# Fitting a nanobody to an L7Ae-like protein

The nanobody covers an exposed, acidic strand edge and a neighboring hydrophobic patch where sheet meets helix. This surface belongs to the target, the 50S ribosomal protein L7Ae-like protein from Bacillota.

Target sequence: MPHRLDKSQKVVGAKQTLKAIEAGEAELVYLAQNADEHVTGPIRRECEANGIDIVEVETMTELGKACSIEVGAAVATVIKPTFS

Starting nanobody: QVQLQESGGGLVQAGGSLRLSCAASGGTSSLIVMAWFRQAPGKAREFAAGIVLEIGLLDYEDSVKGRFTISRDNAKNTMYLQMNSLKPEDTAVYYCAAIGRSRTARVRNIGDYNYWGKGTQVTVSS

This is the structural model for those sequences.
């Protein structure tokens, strides 16, 4: 694994993910399978339209935990690394 | 090409522990998910535990949660499965598997896994 992955930035939530997709900053999007399709459906469509790969994880609880938050997360996004 | 090699299987008494290793080699920078599947005699191969590599998300099937723990050593490109409090029903061939970059990667879906090890036998006697 490249060492730079430990420096990846993440955003959490559908609103922040949509902003990242629109800005061309989204590297990889994570969706919880037990999340409301009303929340995840629009994200999936935007990912397909923009050629962004999706990882589907089992639960919002585990996705929230991976993002270091106390509540569940329906969506999280890794931001493309910047090199300068 | 990514290659996966399991080791650490064996015979152990119920209540005992084993640690499995899965060494990954080849173009491993493209891997997104690694997981352990297991196949008990006469049964289908099923998901046991997995890790989403970049974010460290751990996913355990209910029957192993609390007893099995995934860890990894990124310097060695190796994933481990610590199996504690082993039961006879844990007897199976354990397979290391991985998903590379793809349009959609579903952690629990066996059909999305591109790379497979040859398996290592774990036998738990009563």
């Amino acid at each position: 694994m490249p060492h730079r992955l430990d420096k990846s930035q993440k955003v959490v939530g559908a609103k922040q993910t949509l902003k990242a997709i629109e800005a061309g900053e989204a590297e990889l999007v994570y969706l919880a399978q037990n999340a409301d399709e009303h929340v995840t459906g629009p994200i999936r469509r935007e990912c397909e339209a923009n050629g962004i790969d999706i990882v589907e994880v089992e639960t919002m609880t585990e996705l929230g935990k991976a993002c270091s938050i106390e509540v569940g997360a329906a969506v999280a996004t890794v931001i493309k690394p910047t090199f300068s | 090409q990514v290659q996966l090699q399991e080791s650490g299987g064996g015979l152990v008494q119920a209540g005992g522990s084993l640690r499995l290793s899965c060494a990954a080699s080849g173009g491993t920078s493209s891997l997104i998910v690694m997981a352990w599947f297991r196949q008990a005699p006469g049964k289908a191969r099923e998901f046991a535990a997995g890790i989403v590599l970049e974010i460290g998300l751990l996913d355990y099937e209910d029957s192993v949660k609390g007893r099995f723990t995934i860890s990894r050593d990124n310097a060695k490109n190796t994933m481990y499965l610590q199996m504690n409090s082993l039961k006879p029903e844990d007897t199976a061939v354990y397979y290391c598997a991985a998903i590379g970059r793809s349009r959609t990667a579903r952690v629990r879906n066996i059909g999305d896994y591109n790379y497979w090890g040859k398996g290592t036998q774990v036998t738990v006697s009563s």

Residues are numbered sequentially along each chain, not by an antibody scheme. At the start, the binder's CDR3 loop pairs its backbone with target Ile54 and Glu56, while its CDR2 loop lies over target Tyr30, Val57, Leu63 and Ala66. Every structure here, like every gain, loss or unchanged result, is computed rather than measured.

## CDR3 near target Glu27 and Asp53

Q: Is a gain, a loss or no change predicted from G100A?

A: A gain, and the edit is carried forward. Neither glycine nor alanine holds a contact with the target, but neighboring binder Arg101 adds a hydrogen bond to the backbone of target Glu27 and packing against target Asp53. Binder Ile55 leaves target Lys10. Alanine, being less flexible, may steady the loop.

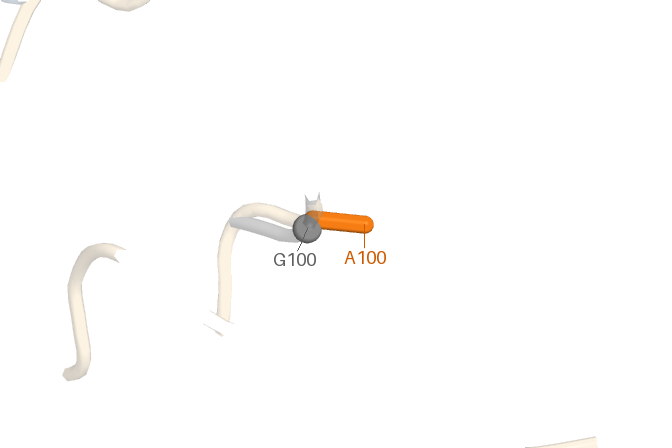
G100A, with no target residue near enough to draw; close-ups show the old side chain in gray, the new in orange and target residues in blue. Here and below, any dashes link polar atoms that lie close in one sampled model; some don't hold up in repeat predictions, and the text doesn't count them.

Q: What happens to predicted affinity when R101N is introduced into the binder?

A: It falls sharply. Binder Arg101 forms salt bridges with target Glu27 and Asp53 and rests against target Leu28. The asparagine variant cannot be placed reliably, plausibly because a short, neutral side chain cannot span those acids.

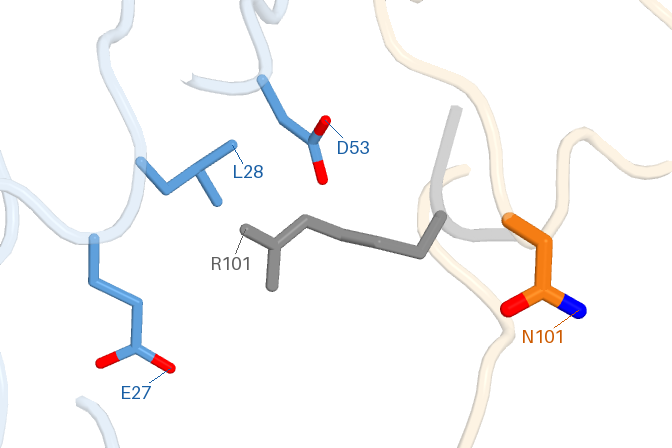
R101N beside target Glu27, Leu28 and Asp53.

Q: Relative to the best design so far, would S102G be expected to raise or lower binding?

A: Lower it, most likely. Binder Ser102 only grazes the target, whereas glycine makes a backbone hydrogen bond to target Asp53. Other contacts appear too, but binder Arg101 loses its salt bridge to that aspartate and its hydrogen bond to target Glu27, which may outweigh them.

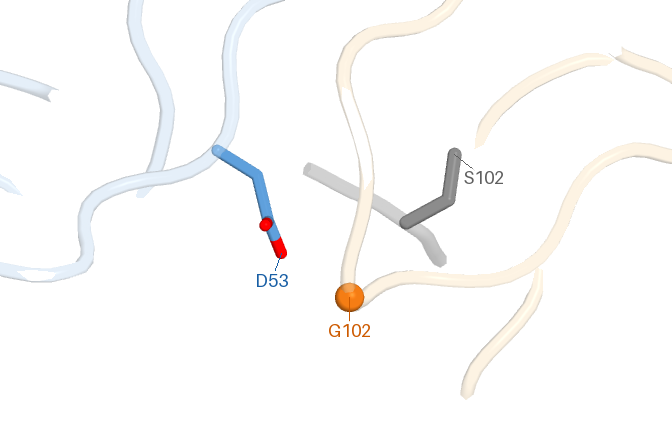
S102G beside target Asp53.

## The strand edge and the adjoining sheet

Q: Does the A105Y variant gain or lose modelled affinity?

A: It loses a great deal. Binder Ala105 pairs its backbone with target Ile54 and Glu56, and with tyrosine no dependable arrangement emerges. The ring probably has no room where the chains run so close.

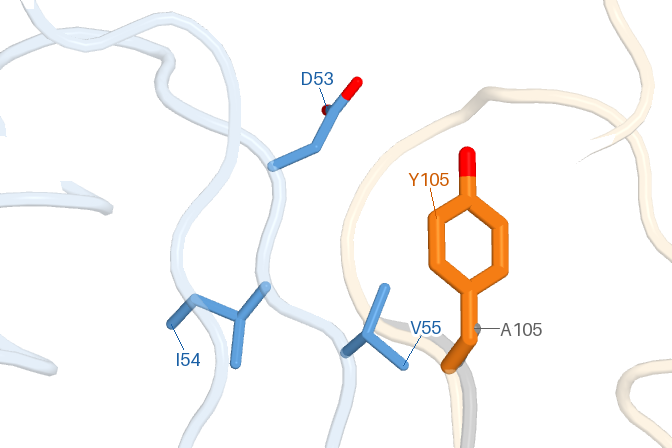
A105Y with target Asp53, Ile54 and Val55.

Q: Gain, loss or no change in computed binding from V52I?

A: A large loss. Binder Val52, in CDR2, sits against target Tyr30, and isoleucine leaves the binder's placement uncertain. Both side chains are branched and hydrophobic, so the extra carbon may simply crowd this spot.

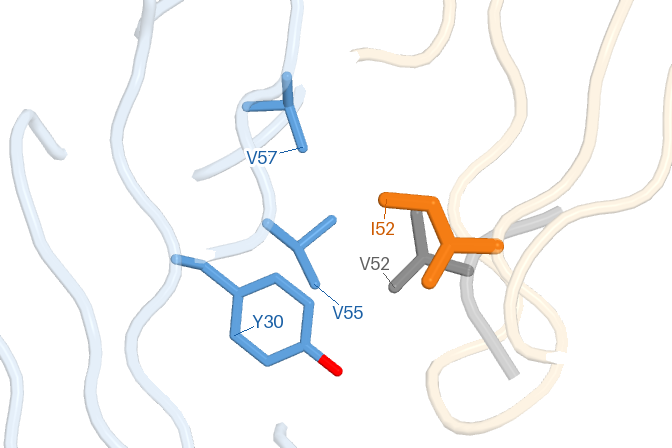
V52I with target Tyr30, Val55 and Val57.

Q: What happens to predicted affinity with A105H?

A: It drops steeply. Where alanine supports backbone pairing with target Ile54 and Glu56, histidine yields no trustworthy complex. That chemically different rings fare alike points to size as the difficulty.

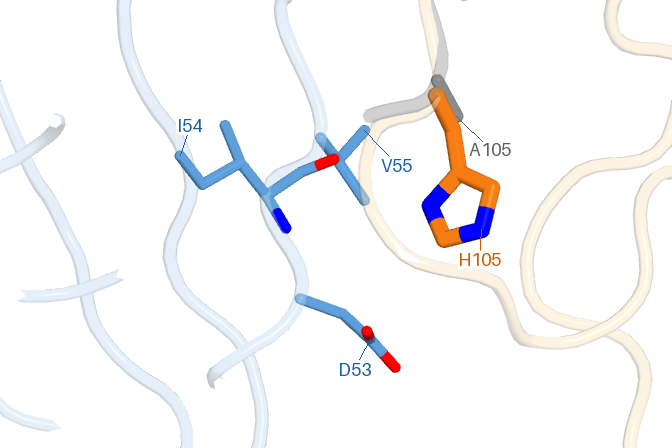
A105H with target Asp53, Ile54 and Val55.

Q: Would V107I be expected to raise or lower binding?

A: Lower it, most likely. Binder Val107 shares a backbone hydrogen bond with target Glu56 and leans on target Val57, while isoleucine merely brushes that glutamate. A larger side chain may push the backbones apart.

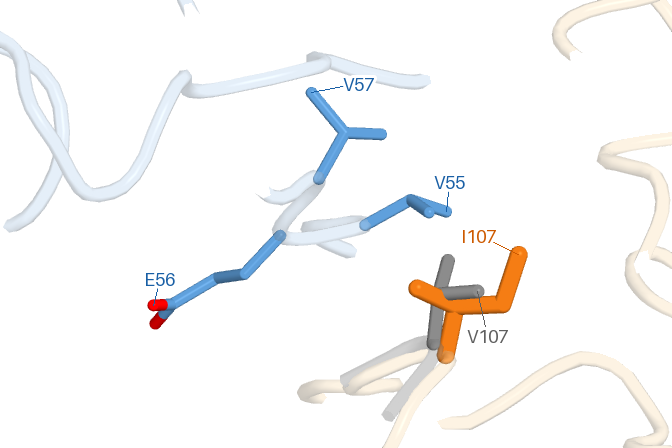
V107I with target Val55, Glu56 and Val57.

## Around target Asp53 and the hydrophobic patch

Q: Does the R103Y variant gain or lose predicted affinity?

A: It loses heavily. Binder Arg103 forms a salt bridge with target Asp53, touches target Gly51 and pairs its backbone with target Ile54. Tyrosine preserves only the backbone bond, and a neutral ring seems poorly suited to this acidic neighborhood.

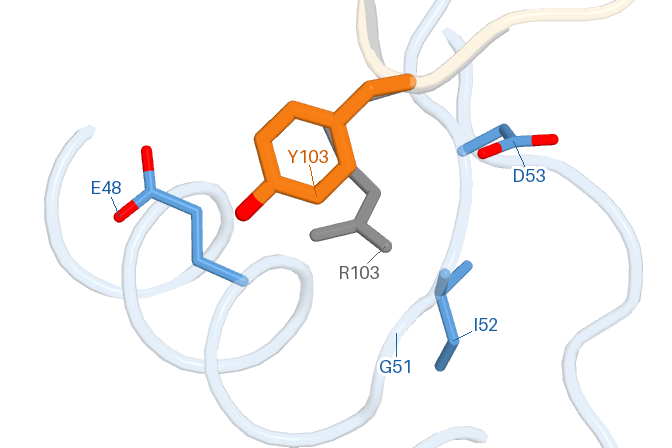
R103Y with target Glu48, Gly51, Ile52 and Asp53.

Q: Gain, loss or no change in modelled binding from R103K?

A: Essentially no change, and arginine stays. Lysine, like tyrosine, retains only the backbone bond to target Ile54. Their different outcomes suggest that a flexible, positive side chain matters more here than a particular salt bridge.

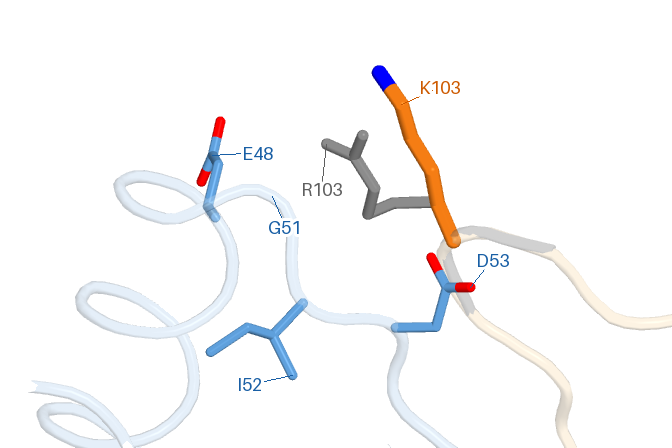
R103K with target Glu48, Gly51, Ile52 and Asp53.

Q: What happens to computed affinity when V33L/I55L/R103T is introduced?

A: It falls a long way. Binder Leu33, in CDR1, makes fuller contact with target Val55 than valine does, and binder Leu55 additionally reaches target Lys10. Binder Thr103, however, gives up the salt bridge to target Asp53. The lost charge is a reasonable suspect, though the trial isolates no single edit.

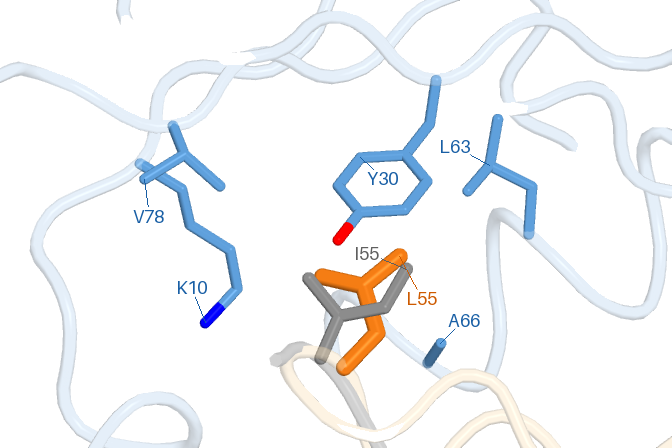
I55L with target Lys10, Tyr30, Leu63, Ala66 and Val78.

Q: Against the best design so far, would S102T be expected to raise or lower binding?

A: Raise it, most likely, so it is kept alongside G100A. Threonine skims target Asp53 and Ile54 just as serine does, but binder Thr104 now settles against that isoleucine. The branched side chain may help shape the loop while preserving a hydroxyl.

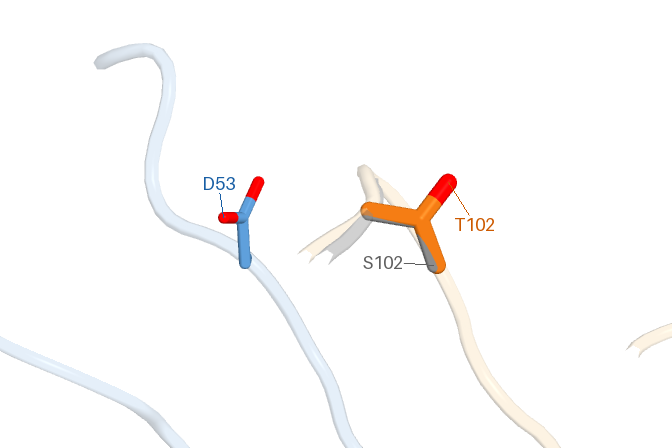
S102T beside target Asp53.

Q: Does the V52M/L58K/D59V variant gain or lose predicted affinity?

A: It loses affinity. Binder Met52 extends valine's contacts to target Val57, while binder positions 58 and 59 drop their faint contacts with target Glu62 and Glu58. Although some packing appears elsewhere, binder Leu57 leaves target Leu63 and binder Val107 loses its backbone bond to target Glu56. Crowding by methionine is possible, but the edits cannot be separated.

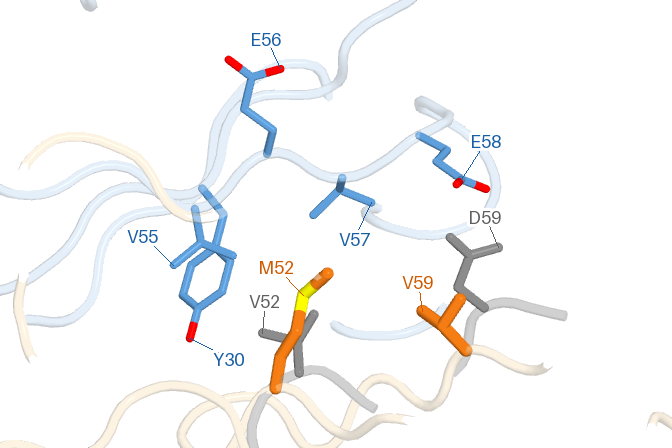
V52M/D59V with target Tyr30, Val55, Glu56, Val57 and Glu58.

Q: Is a gain, a loss or no change expected from T102P?

A: A loss. Proline, like threonine, hardly meets the target. Binder Arg106 gains contact with target Gln33, but binder Val52, Arg101 and Thr104 lose packing against target Val55, Asp53 and Glu56, respectively. Proline may stiffen the loop in a less suitable shape.

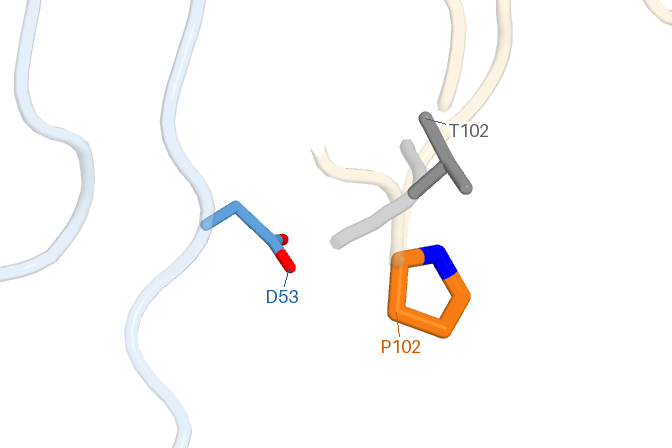
T102P beside target Asp53.

## Across the sheet, from target Tyr30 to Glu56

Q: What happens to modelled affinity with I32R/I55M/R106F?

A: It falls sharply, although each new side chain adds contacts. Binder Arg32, in CDR1, forms a salt bridge with target Asp53, binder Met55 reaches target Leu63, and binder Phe106 spreads from target Glu56 onto Gln33, Val57 and Glu58. Meanwhile, binder Glu54 lets go of target Ser8 and Val78, and binder Arg101 loses its hydrogen bond to target Glu27. The new contacts may displace more valuable ones, with no one edit clearly responsible.

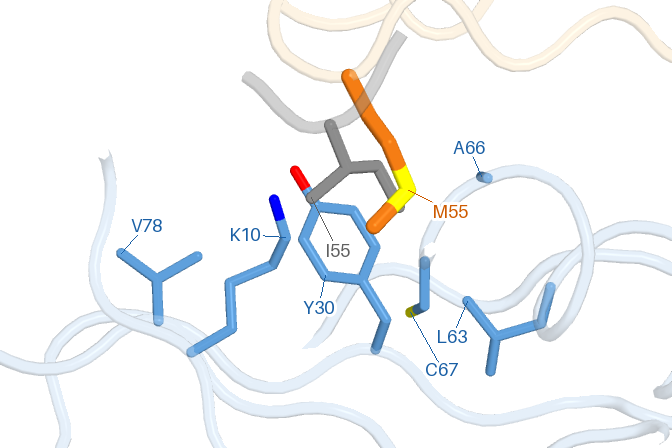
I55M with target Lys10, Tyr30, Leu63, Ala66, Cys67 and Val78.

Q: Would V52A/T104S/A105S be expected to raise or lower binding?

A: Raise it, most likely, and all three edits are carried forward. Binder Ala52 only brushes target Tyr30, and binder Ser104 only brushes target Ile54 and Glu56, where their predecessors pack. Binder Ser105 keeps the backbone pairing, while binder Val107 slips off target Val57. These thinner contacts do not explain the gain. Small side chains might let the backbones settle, but the credit belongs to the set.

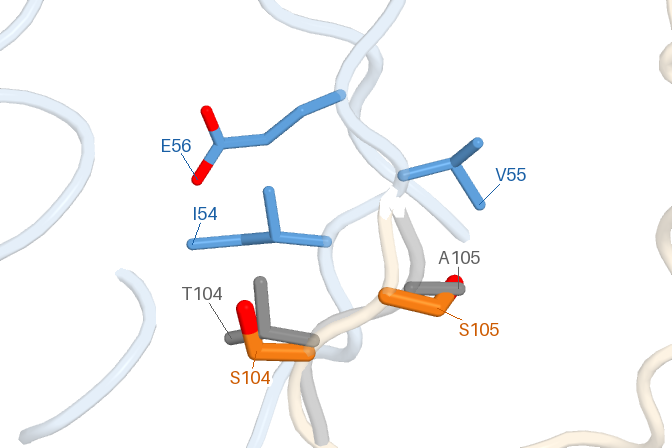
T104S/A105S with target Ile54, Val55 and Glu56.

Q: Does the A52H variant gain or lose computed affinity?

A: It loses a great deal. Histidine presses on target Tyr30 more than alanine does, but binder Leu57 leaves target Leu63, binder Arg106 loses a salt bridge with target Glu56, and binder Asp59 approaches the similarly charged target Glu58. As with isoleucine and perhaps methionine, bulk here seems to disturb the wider fit.

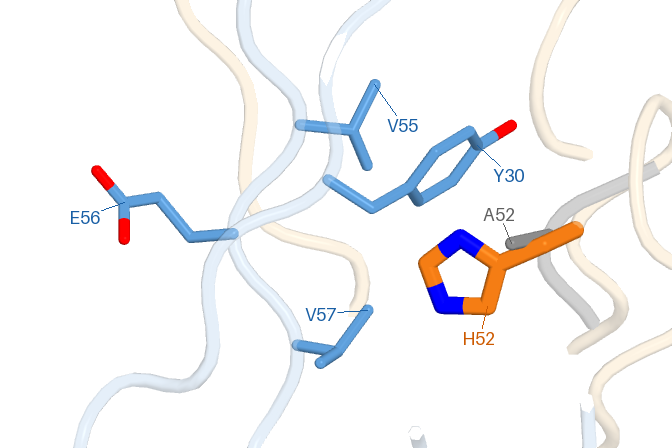
A52H with target Tyr30, Val55, Glu56 and Val57.

## The rim of the interface

Q: Gain, loss or no change in predicted binding from R108N?

A: A loss. Binder Arg108 lies against target Glu58, and asparagine keeps that contact while adding hydrogen bonds to it and to target Gln33. Yet binder Asp59 again comes near that glutamate. Arginine's charge may offset repulsion between the acids in a way that neutral hydrogen bonds cannot.

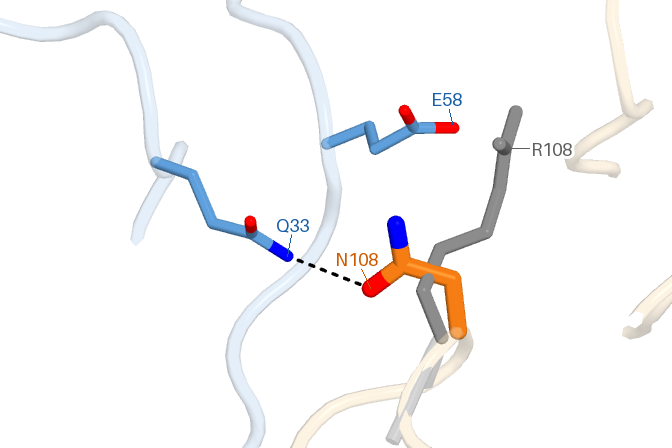
R108N with target Gln33 and Glu58.

Q: What happens to modelled affinity when L53R is introduced?

A: It falls. At this CDR2 position, neither the leucine of the best design so far nor the arginine has a lasting target contact. Binder Glu54 picks up packing against target Leu28, so the contacts leave the decline unexplained.

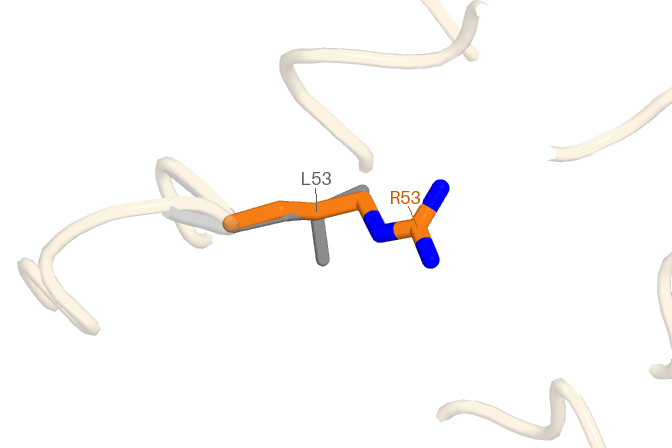
L53R, with no target residue near enough to draw.

Q: Relative to the best design so far, would T102D be expected to raise or lower binding?

A: Lower it, most likely. Aspartate stays as lightly engaged with target Asp53 and Ile54 as threonine. However, binder Arg101 loses its salt bridge and packing with target Asp53, and binder Glu54 loses its hydrogen bond to target Ser8. The added acid may repel the target's aspartate or compete for the arginine.

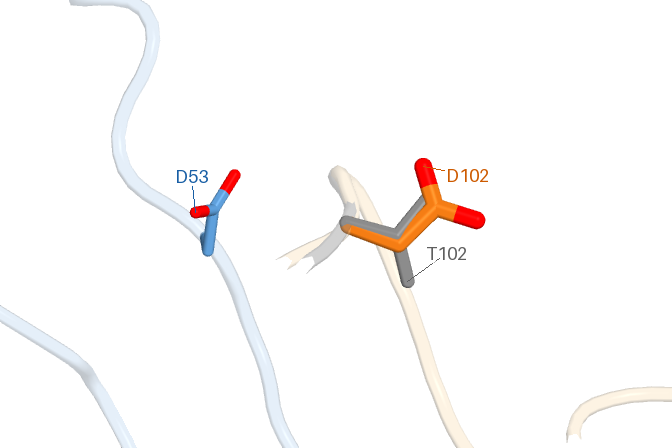
T102D beside target Asp53.

## The whole interface

The best design overall carries V52A/G100A/S102T/T104S/A105S. It is predicted to bind far better than the starting nanobody, and its interface is modelled with confidence.

Final nanobody: QVQLQESGGGLVQAGGSLRLSCAASGGTSSLIVMAWFRQAPGKAREFAAGIALEIGLLDYEDSVKGRFTISRDNAKNTMYLQMNSLKPEDTAVYYCAAIARTRSSRVRNIGDYNYWGKGTQVTVSS

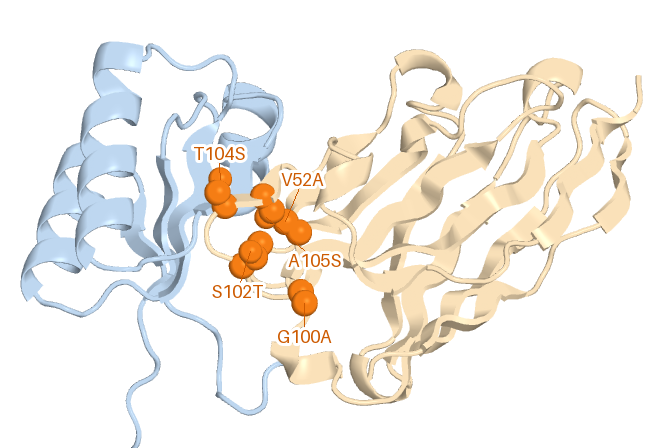
The final complex, with the target in pale blue, the binder in pale orange and the side chains that differ from the start as orange spheres.

Along the target's strand edge, the predictions favor backbone pairing, with binder positions 103, 105 and 107 bonded to target Ile54 and Glu56. This goes with a small residue at 105, alanine or serine rather than a ring, and with valine over isoleucine at 107. They also favor positive charge around that pairing: binder Arg101 between target Glu27 and Asp53, arginine or lysine at binder position 103, and binder Arg108 beside target Glu58. Binder Arg106 adds a salt bridge to target Glu56. The loop does best with alanine at 100 and threonine at 102, which seem to act through its shape.

On the hydrophobic patch, binder Ile55 and Leu57 supply aliphatic packing against target Tyr30, Val57, Leu63 and Ala66, and binder Glu54 hydrogen-bonds to target Ser8 nearby. The binder's framework joins in through Lys65 with target Glu62 and Asn74 with target Met1.

In the binder, the predictions argue against anything larger than valine at 52, arginine at 53, glycine, proline or aspartate at 102, and removing positive charge from CDR3. Above all, they favor preserving the backbone pairing and charge match over adding contacts with bulkier side chains.